A lone tyrosine, carried on a helix, stands out in a largely polar site on TsaE, a tRNA threonylcarbamoyladenosine biosynthesis protein from Flavobacteriales. The sequence studied here may represent one domain of the protein, and the binder is a nanobody of 113 residues. The effect of each change on binding, like every structure described, comes from computation and has not been checked by experiment.

Target sequence: MYSYKAHTVDDLIKPAKKIVSLINDHSIFTFKGDMGSGKTTLIGVVCKLLETEPASSPTYAIINSYKSTKIGDVFHFDCYRLNNQNEAIESGLDEIIYSGSPCFIEWADKIQNLLPNKFVEVKIEPHNTYRTITITL

Starting nanobody: QVQLQESGGGLVQPGGSLRLSCAASGTTISKTRNGWYRQAPGKERELVASIFPTGSTGYAESVEGRFTISRDNVKNTLYLQMNSLKPEDTAMYYCRDFRYDSWGQGTQVTVSS

Modelled complex:
Amino acid sequence: MYSYKAHTVDDLIKPAKKIVSLINDHSIFTFKGDMGSGKTTLIGVVCKLLETEPASSPTYAIINSYKSTKIGDVFHFDCYRLNNQNEAIESGLDEIIYSGSPCFIEWADKIQNLLPNKFVEVKIEPHNTYRTITITL
Amino acid sequence: QVQLQESGGGLVQPGGSLRLSCAASGTTISKTRNGWYRQAPGKERELVASIFPTGSTGYAESVEGRFTISRDNVKNTLYLQMNSLKPEDTAMYYCRDFRYDSWGQGTQVTVSS
Repeated sequence: MYSYKAHTVDDLIKPAKKIVSLINDHSIFTFKGDMGSGKTTLIGVVCKLLETEPASSPTYAIINSYKSTKIGDVFHFDCYRLNNQNEAIESGLDEIIYSGSPCFIEWADKIQNLLPNKFVEVKIEPHNTYRTITITL
Repeated sequence: QVQLQESGGGLVQPGGSLRLSCAASGTTISKTRNGWYRQAPGKERELVASIFPTGSTGYAESVEGRFTISRDNVKNTLYLQMNSLKPEDTAMYYCRDFRYDSWGQGTQVTVSS
């Protein structure tokens, strides 16, 4: 378990570097927090450290594919507007989740039954002047 | 159902080479990330090299330039070519399939002057 305090976007570099280091052993990373808590911002910092660029357009807006010069395919799932888990299966989420490629998942409770038993949870909790980022294995 | 069997370990002099193999069944290695890990006595197991479905590879800093991970999709076999071996590379080497989180039993590599 790792904990970080962030007052600015630059303070996200340390937890993002930790997430990048965990890719060696893990592929599934869930990002938990309320709307506007900074989930997408933190994922963006991670993707920048991985030197990603957008890949071919996804079939659904839920899945964003990127190509990292360092590690290959990287996926960002935004499950906020997912209607049901059948839609996720039809989009191929289960195949991607179990491929071993890094998956950064927002609103993962929408696909709880598709997740493997082992995943990294990244929780972002806002406070008055800062955020706490907690990474749980 | 997933079975991973390492082979190719042994005793080698510093500066020597070995090639490890990991024969896989019950999984299709071309569709998932696979990796080689090592564990030295008294140390935690560490990732040495991995290969992704796209063919992209990653290496631990300590082995980069000396080790090469590869696969043969027809034989469903993962390889680790180890060159310029050092005493610090002495460890039990394991292959891992990330899809099923499955591990082999390991093969010993000993580099001794």

Residues are numbered sequentially along each chain, without an antibody numbering scheme. On the target, the tyrosine is Y98, and it lies near a loop running from S99 to P102. The site also includes the helical residues I23 to D25 and E95, and a strand from I71 to D73. Each design makes one change to the parent, the best design up to that point.

The first design, T32L in CDR1, is a poorer predicted binder than the starting nanobody. The threonine only grazes target Y98 and S99, and the leucine variant cannot be placed reliably on the target. Leucine is larger and has no hydroxyl, either of which could matter here, but so light an original contact does not settle the cause.

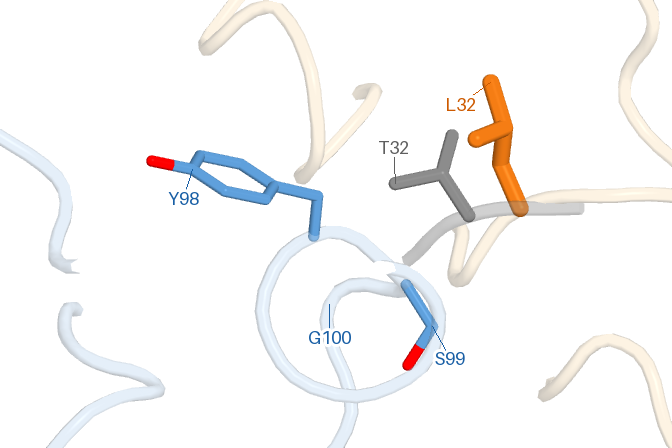
T32L near target Y98, S99 and G100, with the old side chain in gray, the new one in orange and target residues in blue. These views use one predicted model apiece and draw its polar contacts as dashes; the discussion ignores those that don't recur across predictions.

R96S, in CDR3, also lowers predicted affinity. The arginine donates a hydrogen bond to the backbone of target D25, whereas the serine design has no dependable bound structure. Serine is probably too short to span the same distance, and it gives up a positive charge near an acidic residue.

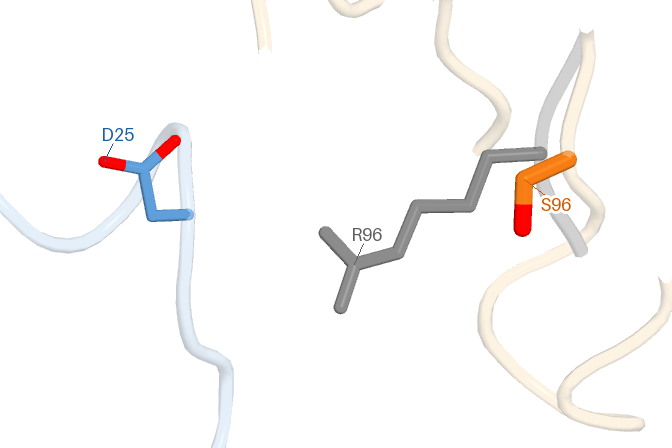
R96S beside target D25.

In CDR2, S56N is expected to hurt binding. The serine lies in loose contact with target K67, I71 and G72. With asparagine the binding arrangement is uncertain, so the contacts offer no explanation, although a bulkier polar group may fit poorly against the strand.

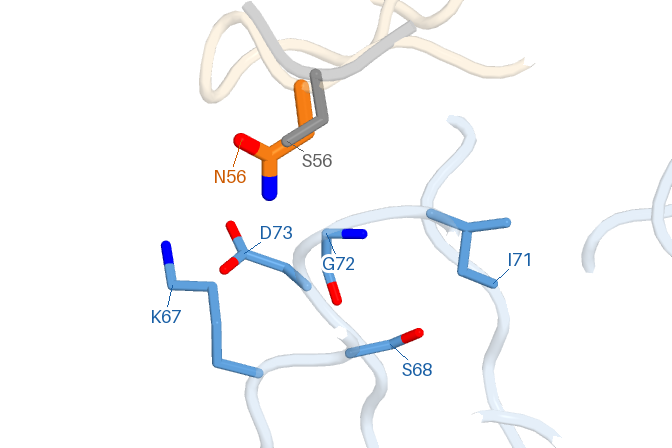
S56N with target K67, I71, G72 and D73.

The predicted effect of F98L, in CDR3, is negative. The phenylalanine rests against target D25, and no trustworthy model of the complex emerges with leucine. Since both side chains are hydrophobic, the result suggests that the size or flat face of the ring matters.

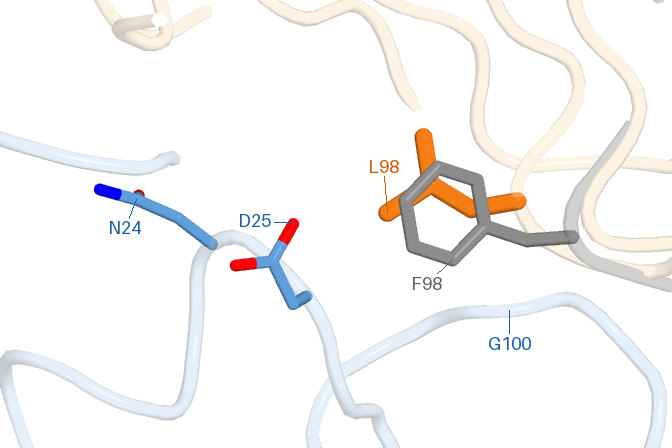
F98L with target N24, D25 and G100.

T54S, in CDR2, brings a large predicted gain. The threonine simply lies against target D73, while the serine forms hydrogen bonds with both D73 and K67. Removing the methyl group plausibly frees the hydroxyl to turn toward these charged partners, for which it can act as donor and acceptor. CDR3 also engages more closely, with binder F98 settling against target G100 and binder R99 forming a salt bridge with target E95. This design becomes the parent.

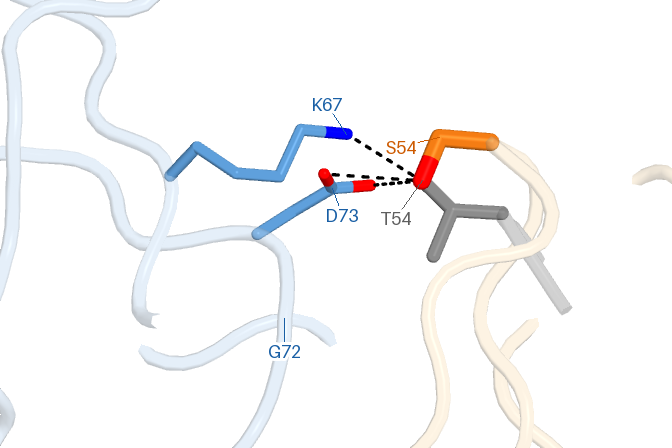
T54S with target K67, G72 and D73.

On this new background, S56Y is a far poorer predicted binder. In the parent, binder S56 now makes a hydrogen bond to target K67, but the tyrosine variant finds no well-defined position. Tyrosine retains a hydroxyl, yet holds it at the far end of a large ring that may not fit beside the strand.

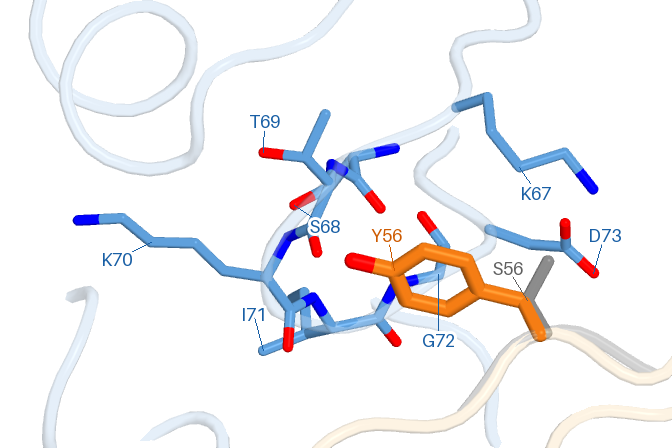
S56Y, overlaid on the parent's pose, with the target segment from K67 to D73.

With S56T, predicted affinity is higher. The hydrogen bond to target K67 gives way to close contact with I71 and G72. Threonine adds only a methyl group, which appears to be enough to meet this nonpolar stretch without the extra length of asparagine or tyrosine. The change is carried forward alongside T54S.

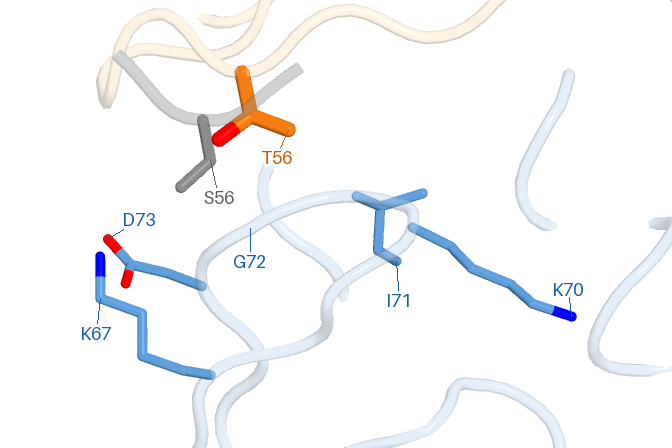
S56T with target K67, K70, I71, G72 and D73.

T57R, at the next position in CDR2, produces a large predicted loss. The threonine just brushes target K70, and the arginine makes no persistent contact with the target. Binder F98 also loses its contact with target G100. A positive charge near a lysine could be unfavorable, but the local contacts do not account for an effect of this size.

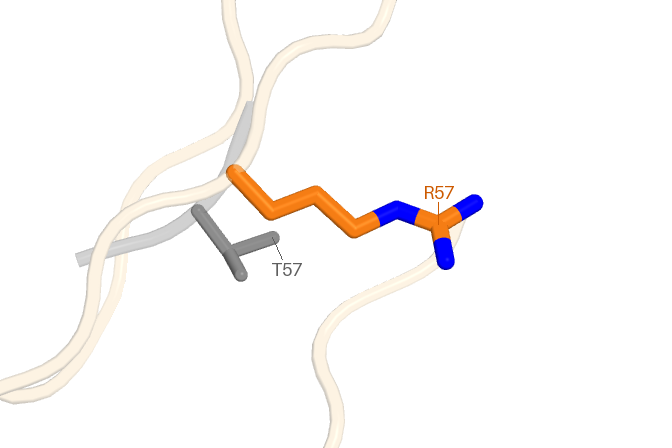
T57R, with no target residue close enough to be drawn.

F52T, also in CDR2, is expected to hurt considerably. The parent's phenylalanine sits against target I71, a natural partner for a hydrophobic ring, whereas the threonine design cannot be positioned with any certainty. A small, partly polar side chain probably leaves much of that surface uncovered.

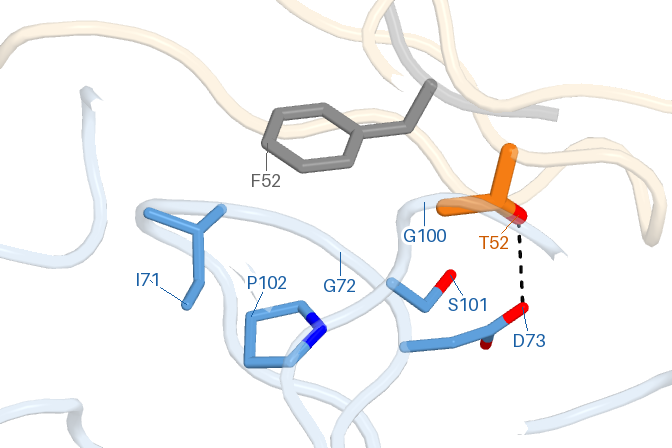
F52T with target I71 to D73 and G100 to P102.

Predicted affinity is also much lower for F52H. In place of the phenylalanine's contact with target I71, the histidine forms hydrogen bonds to S101 and to the backbone of I71 and D73, and lies against G72, D73 and S101. The nanobody shifts on the target, bringing binder R33 against target P102 and allowing hydrogen bonds from binder S50 to the I71 backbone and from binder S54 to D73. However, R33 loses its bonds to the backbone of target I23 and N24, and binder T56 parts from I71. The new polar contacts apparently do not make up for those that held the original arrangement.

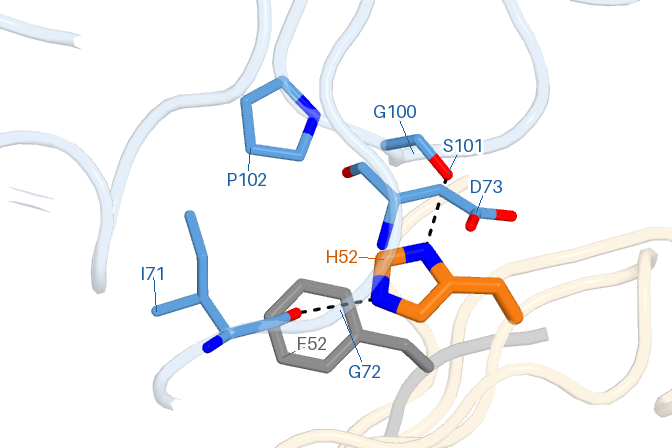
F52H with target I71, G72, D73, S101 and P102.

For R99Y, in CDR3, the predicted effect is strongly negative. The arginine lies against target Y98, and the modelling yields no convincing complex for its replacement. Tyrosine could in principle stack with another tyrosine, so the loss may reflect the missing charge, which suits both an aromatic face and the nearby acidic E95.

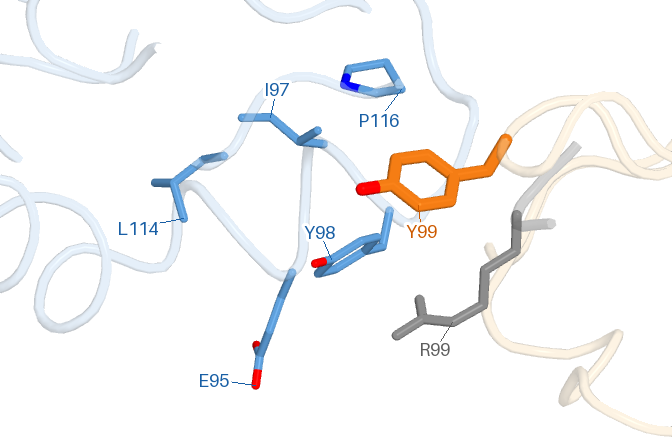
R99Y with target E95, I97 and Y98.

R96S, now made in the parent carrying T54S and S56T, gives a large predicted loss. Once again the change removes the arginine that bonds to the backbone of target D25 and leaves the complex poorly defined. The improvements in CDR2 do not appear to make this CDR3 contact dispensable.

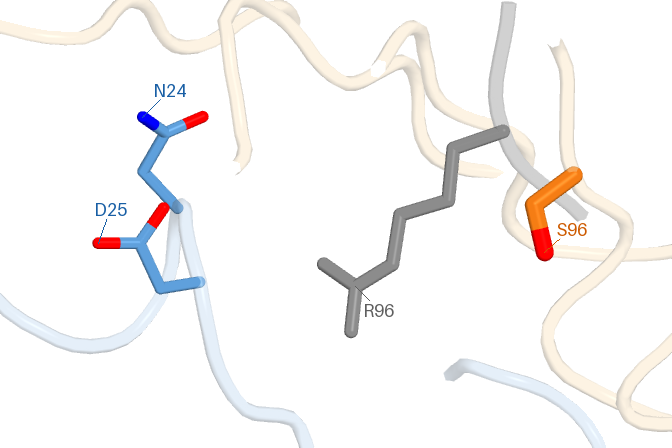
R96S with target N24 and D25.

R33I, in CDR1, makes a much poorer predicted binder. The arginine bridges two parts of the site, bonding to the backbone of target I23 and N24 and lying against G100, while its own backbone bonds to that of S99. No reliable placement is found with isoleucine. Its side chain cannot donate hydrogen bonds, which probably costs the link to the helix.

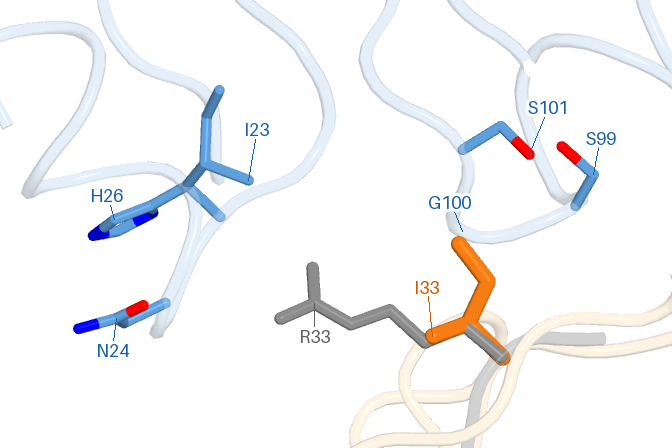
R33I, overlaid on the parent's pose, with target I23, N24, S99 and G100.

F98M lowers predicted affinity sharply. Where the ring presses against target G100, methionine only skims H26, S27 and G100. Binder F52 gains contact with target P102 and binder R96 gains a salt bridge with target D25, but binder R33 loses its bond to the N24 backbone. Taken with the leucine result, this suggests that an aliphatic chain cannot stand in for the broad, rigid ring.

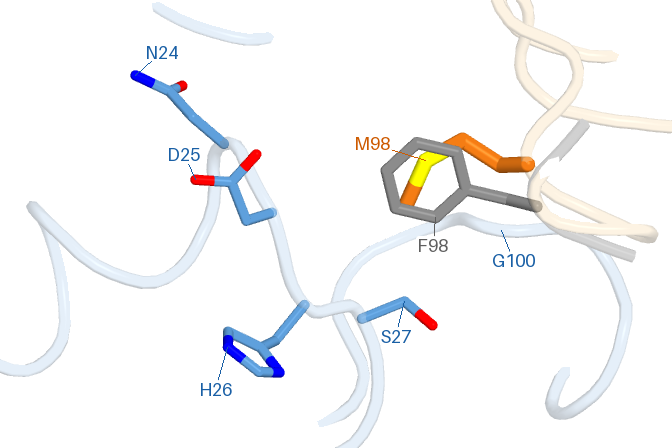
F98M with target D25, H26, S27 and G100.

A large predicted loss follows from F52G. The contact with target I71 disappears with the ring, and the glycine makes only a faint approach to D73. As with histidine, the nanobody moves, binder R33 meets target P102, and binder S50 and S54 gain hydrogen bonds to the I71 backbone and D73 respectively. R33 again lets go of the I23 and N24 backbone, and binder T32 loses a bond to the backbone of target S99. That two such different replacements cause similar rearrangements suggests that phenylalanine helps set the position of the whole binder.

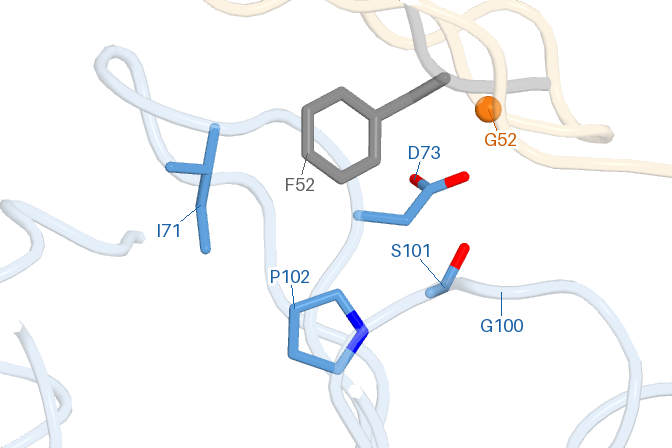
F52G with target I71, D73, S101 and P102.

G58L, in CDR2, is a better predicted binder than its parent. The glycine has no lasting contact with the target, and the leucine reaches just far enough to touch N24. So light a contact hardly explains the gain, and leucine may also help by restricting the backbone or supporting neighboring binder side chains. It joins T54S and S56T in the parent.

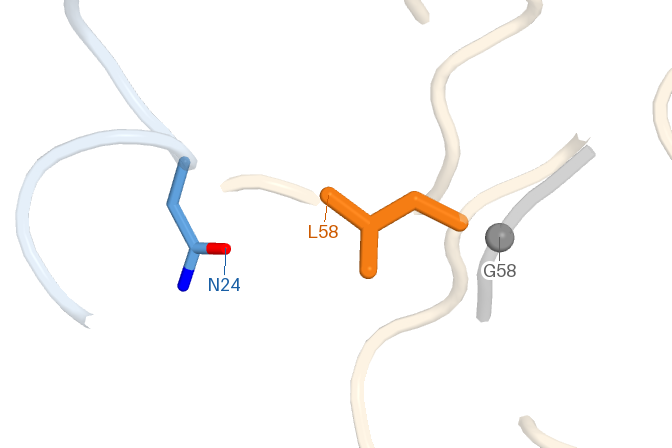
G58L beside target N24.

The predicted effect of F52E is strongly negative. In this parent the phenylalanine contacts target I71 and S101, while the glutamate variant has no credible binding arrangement. Like the other replacements here, glutamate removes the large hydrophobic surface, and it may additionally be repelled by target D73.

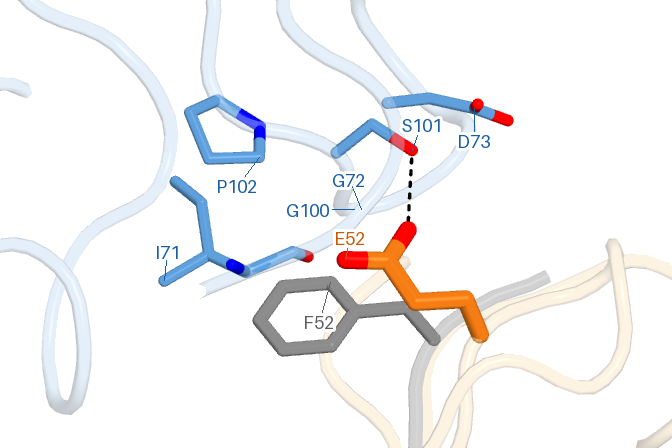
F52E with target I71, D73, S101 and P102.

With R33V, predicted affinity falls steeply. The arginine still bonds to the backbone of target I23 and N24 and contacts S99 and G100, whereas the valine design's position cannot be established. Valine keeps the backbone groups that could pair with S99, so, as with isoleucine, the loss points to a need for the long, hydrogen-bonding side chain.

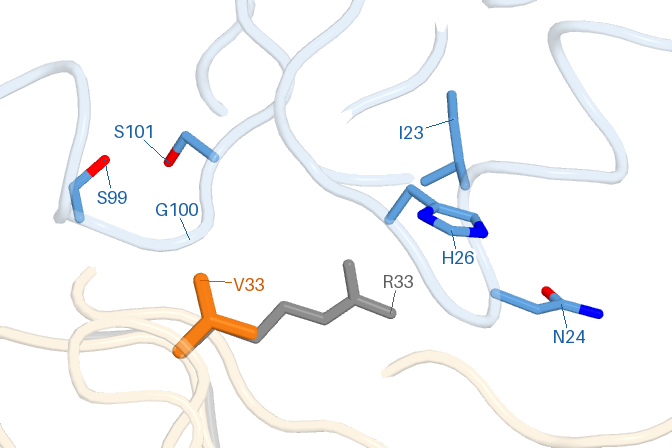
R33V, overlaid on the parent's pose, with target I23, N24, S99 and G100.

The best design overall combines T54S, S56T and G58L, all in CDR2. It is a far better predicted binder than the starting nanobody, and its interface is modelled with confidence.

Final nanobody: QVQLQESGGGLVQPGGSLRLSCAASGTTISKTRNGWYRQAPGKERELVASIFPSGTTLYAESVEGRFTISRDNVKNTLYLQMNSLKPEDTAMYYCRDFRYDSWGQGTQVTVSS

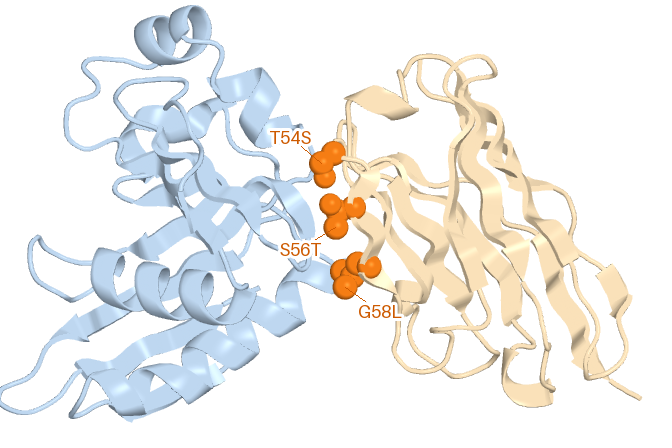
The final complex, with the target in pale blue, the binder in pale orange and the side chains that differ from the start as orange spheres.

Against this target, the predictions favor long hydrogen-bond donors directed at the backbone of I23 to D25, supplied by binder R33 and R96. They also favor a positive side chain at binder position 99, where arginine meets target Y98 and pairs with E95. Phenylalanine is preferred at two binder positions: 52, against target I71 and S101, and 98, against target D25 and G100. Binder T32 adds hydrogen bonds to the backbone of target Y98 and S99. Binder P53 contacts target S99, and the framework residues Y37 and L47 engage target N24, although these three binder positions were not varied.

Along the target strand, the predictions favor small, closely fitted side chains, with serine at binder position 54 and threonine at 56 against I71 and G72. Leucine is preferred to glycine at 58. Neither S54 nor L58 is among the firm contacts of the final model, so part of their benefit may be indirect. The changes to avoid, on this computed evidence, are replacing the three arginines with uncharged residues, exchanging either phenylalanine for a smaller, aliphatic or polar side chain, and adding bulk at binder positions 32, 56 or 57 as tried here. Extra hydrogen bonds are not expected to help when they come at the cost of the grip that R33 has on the target helix.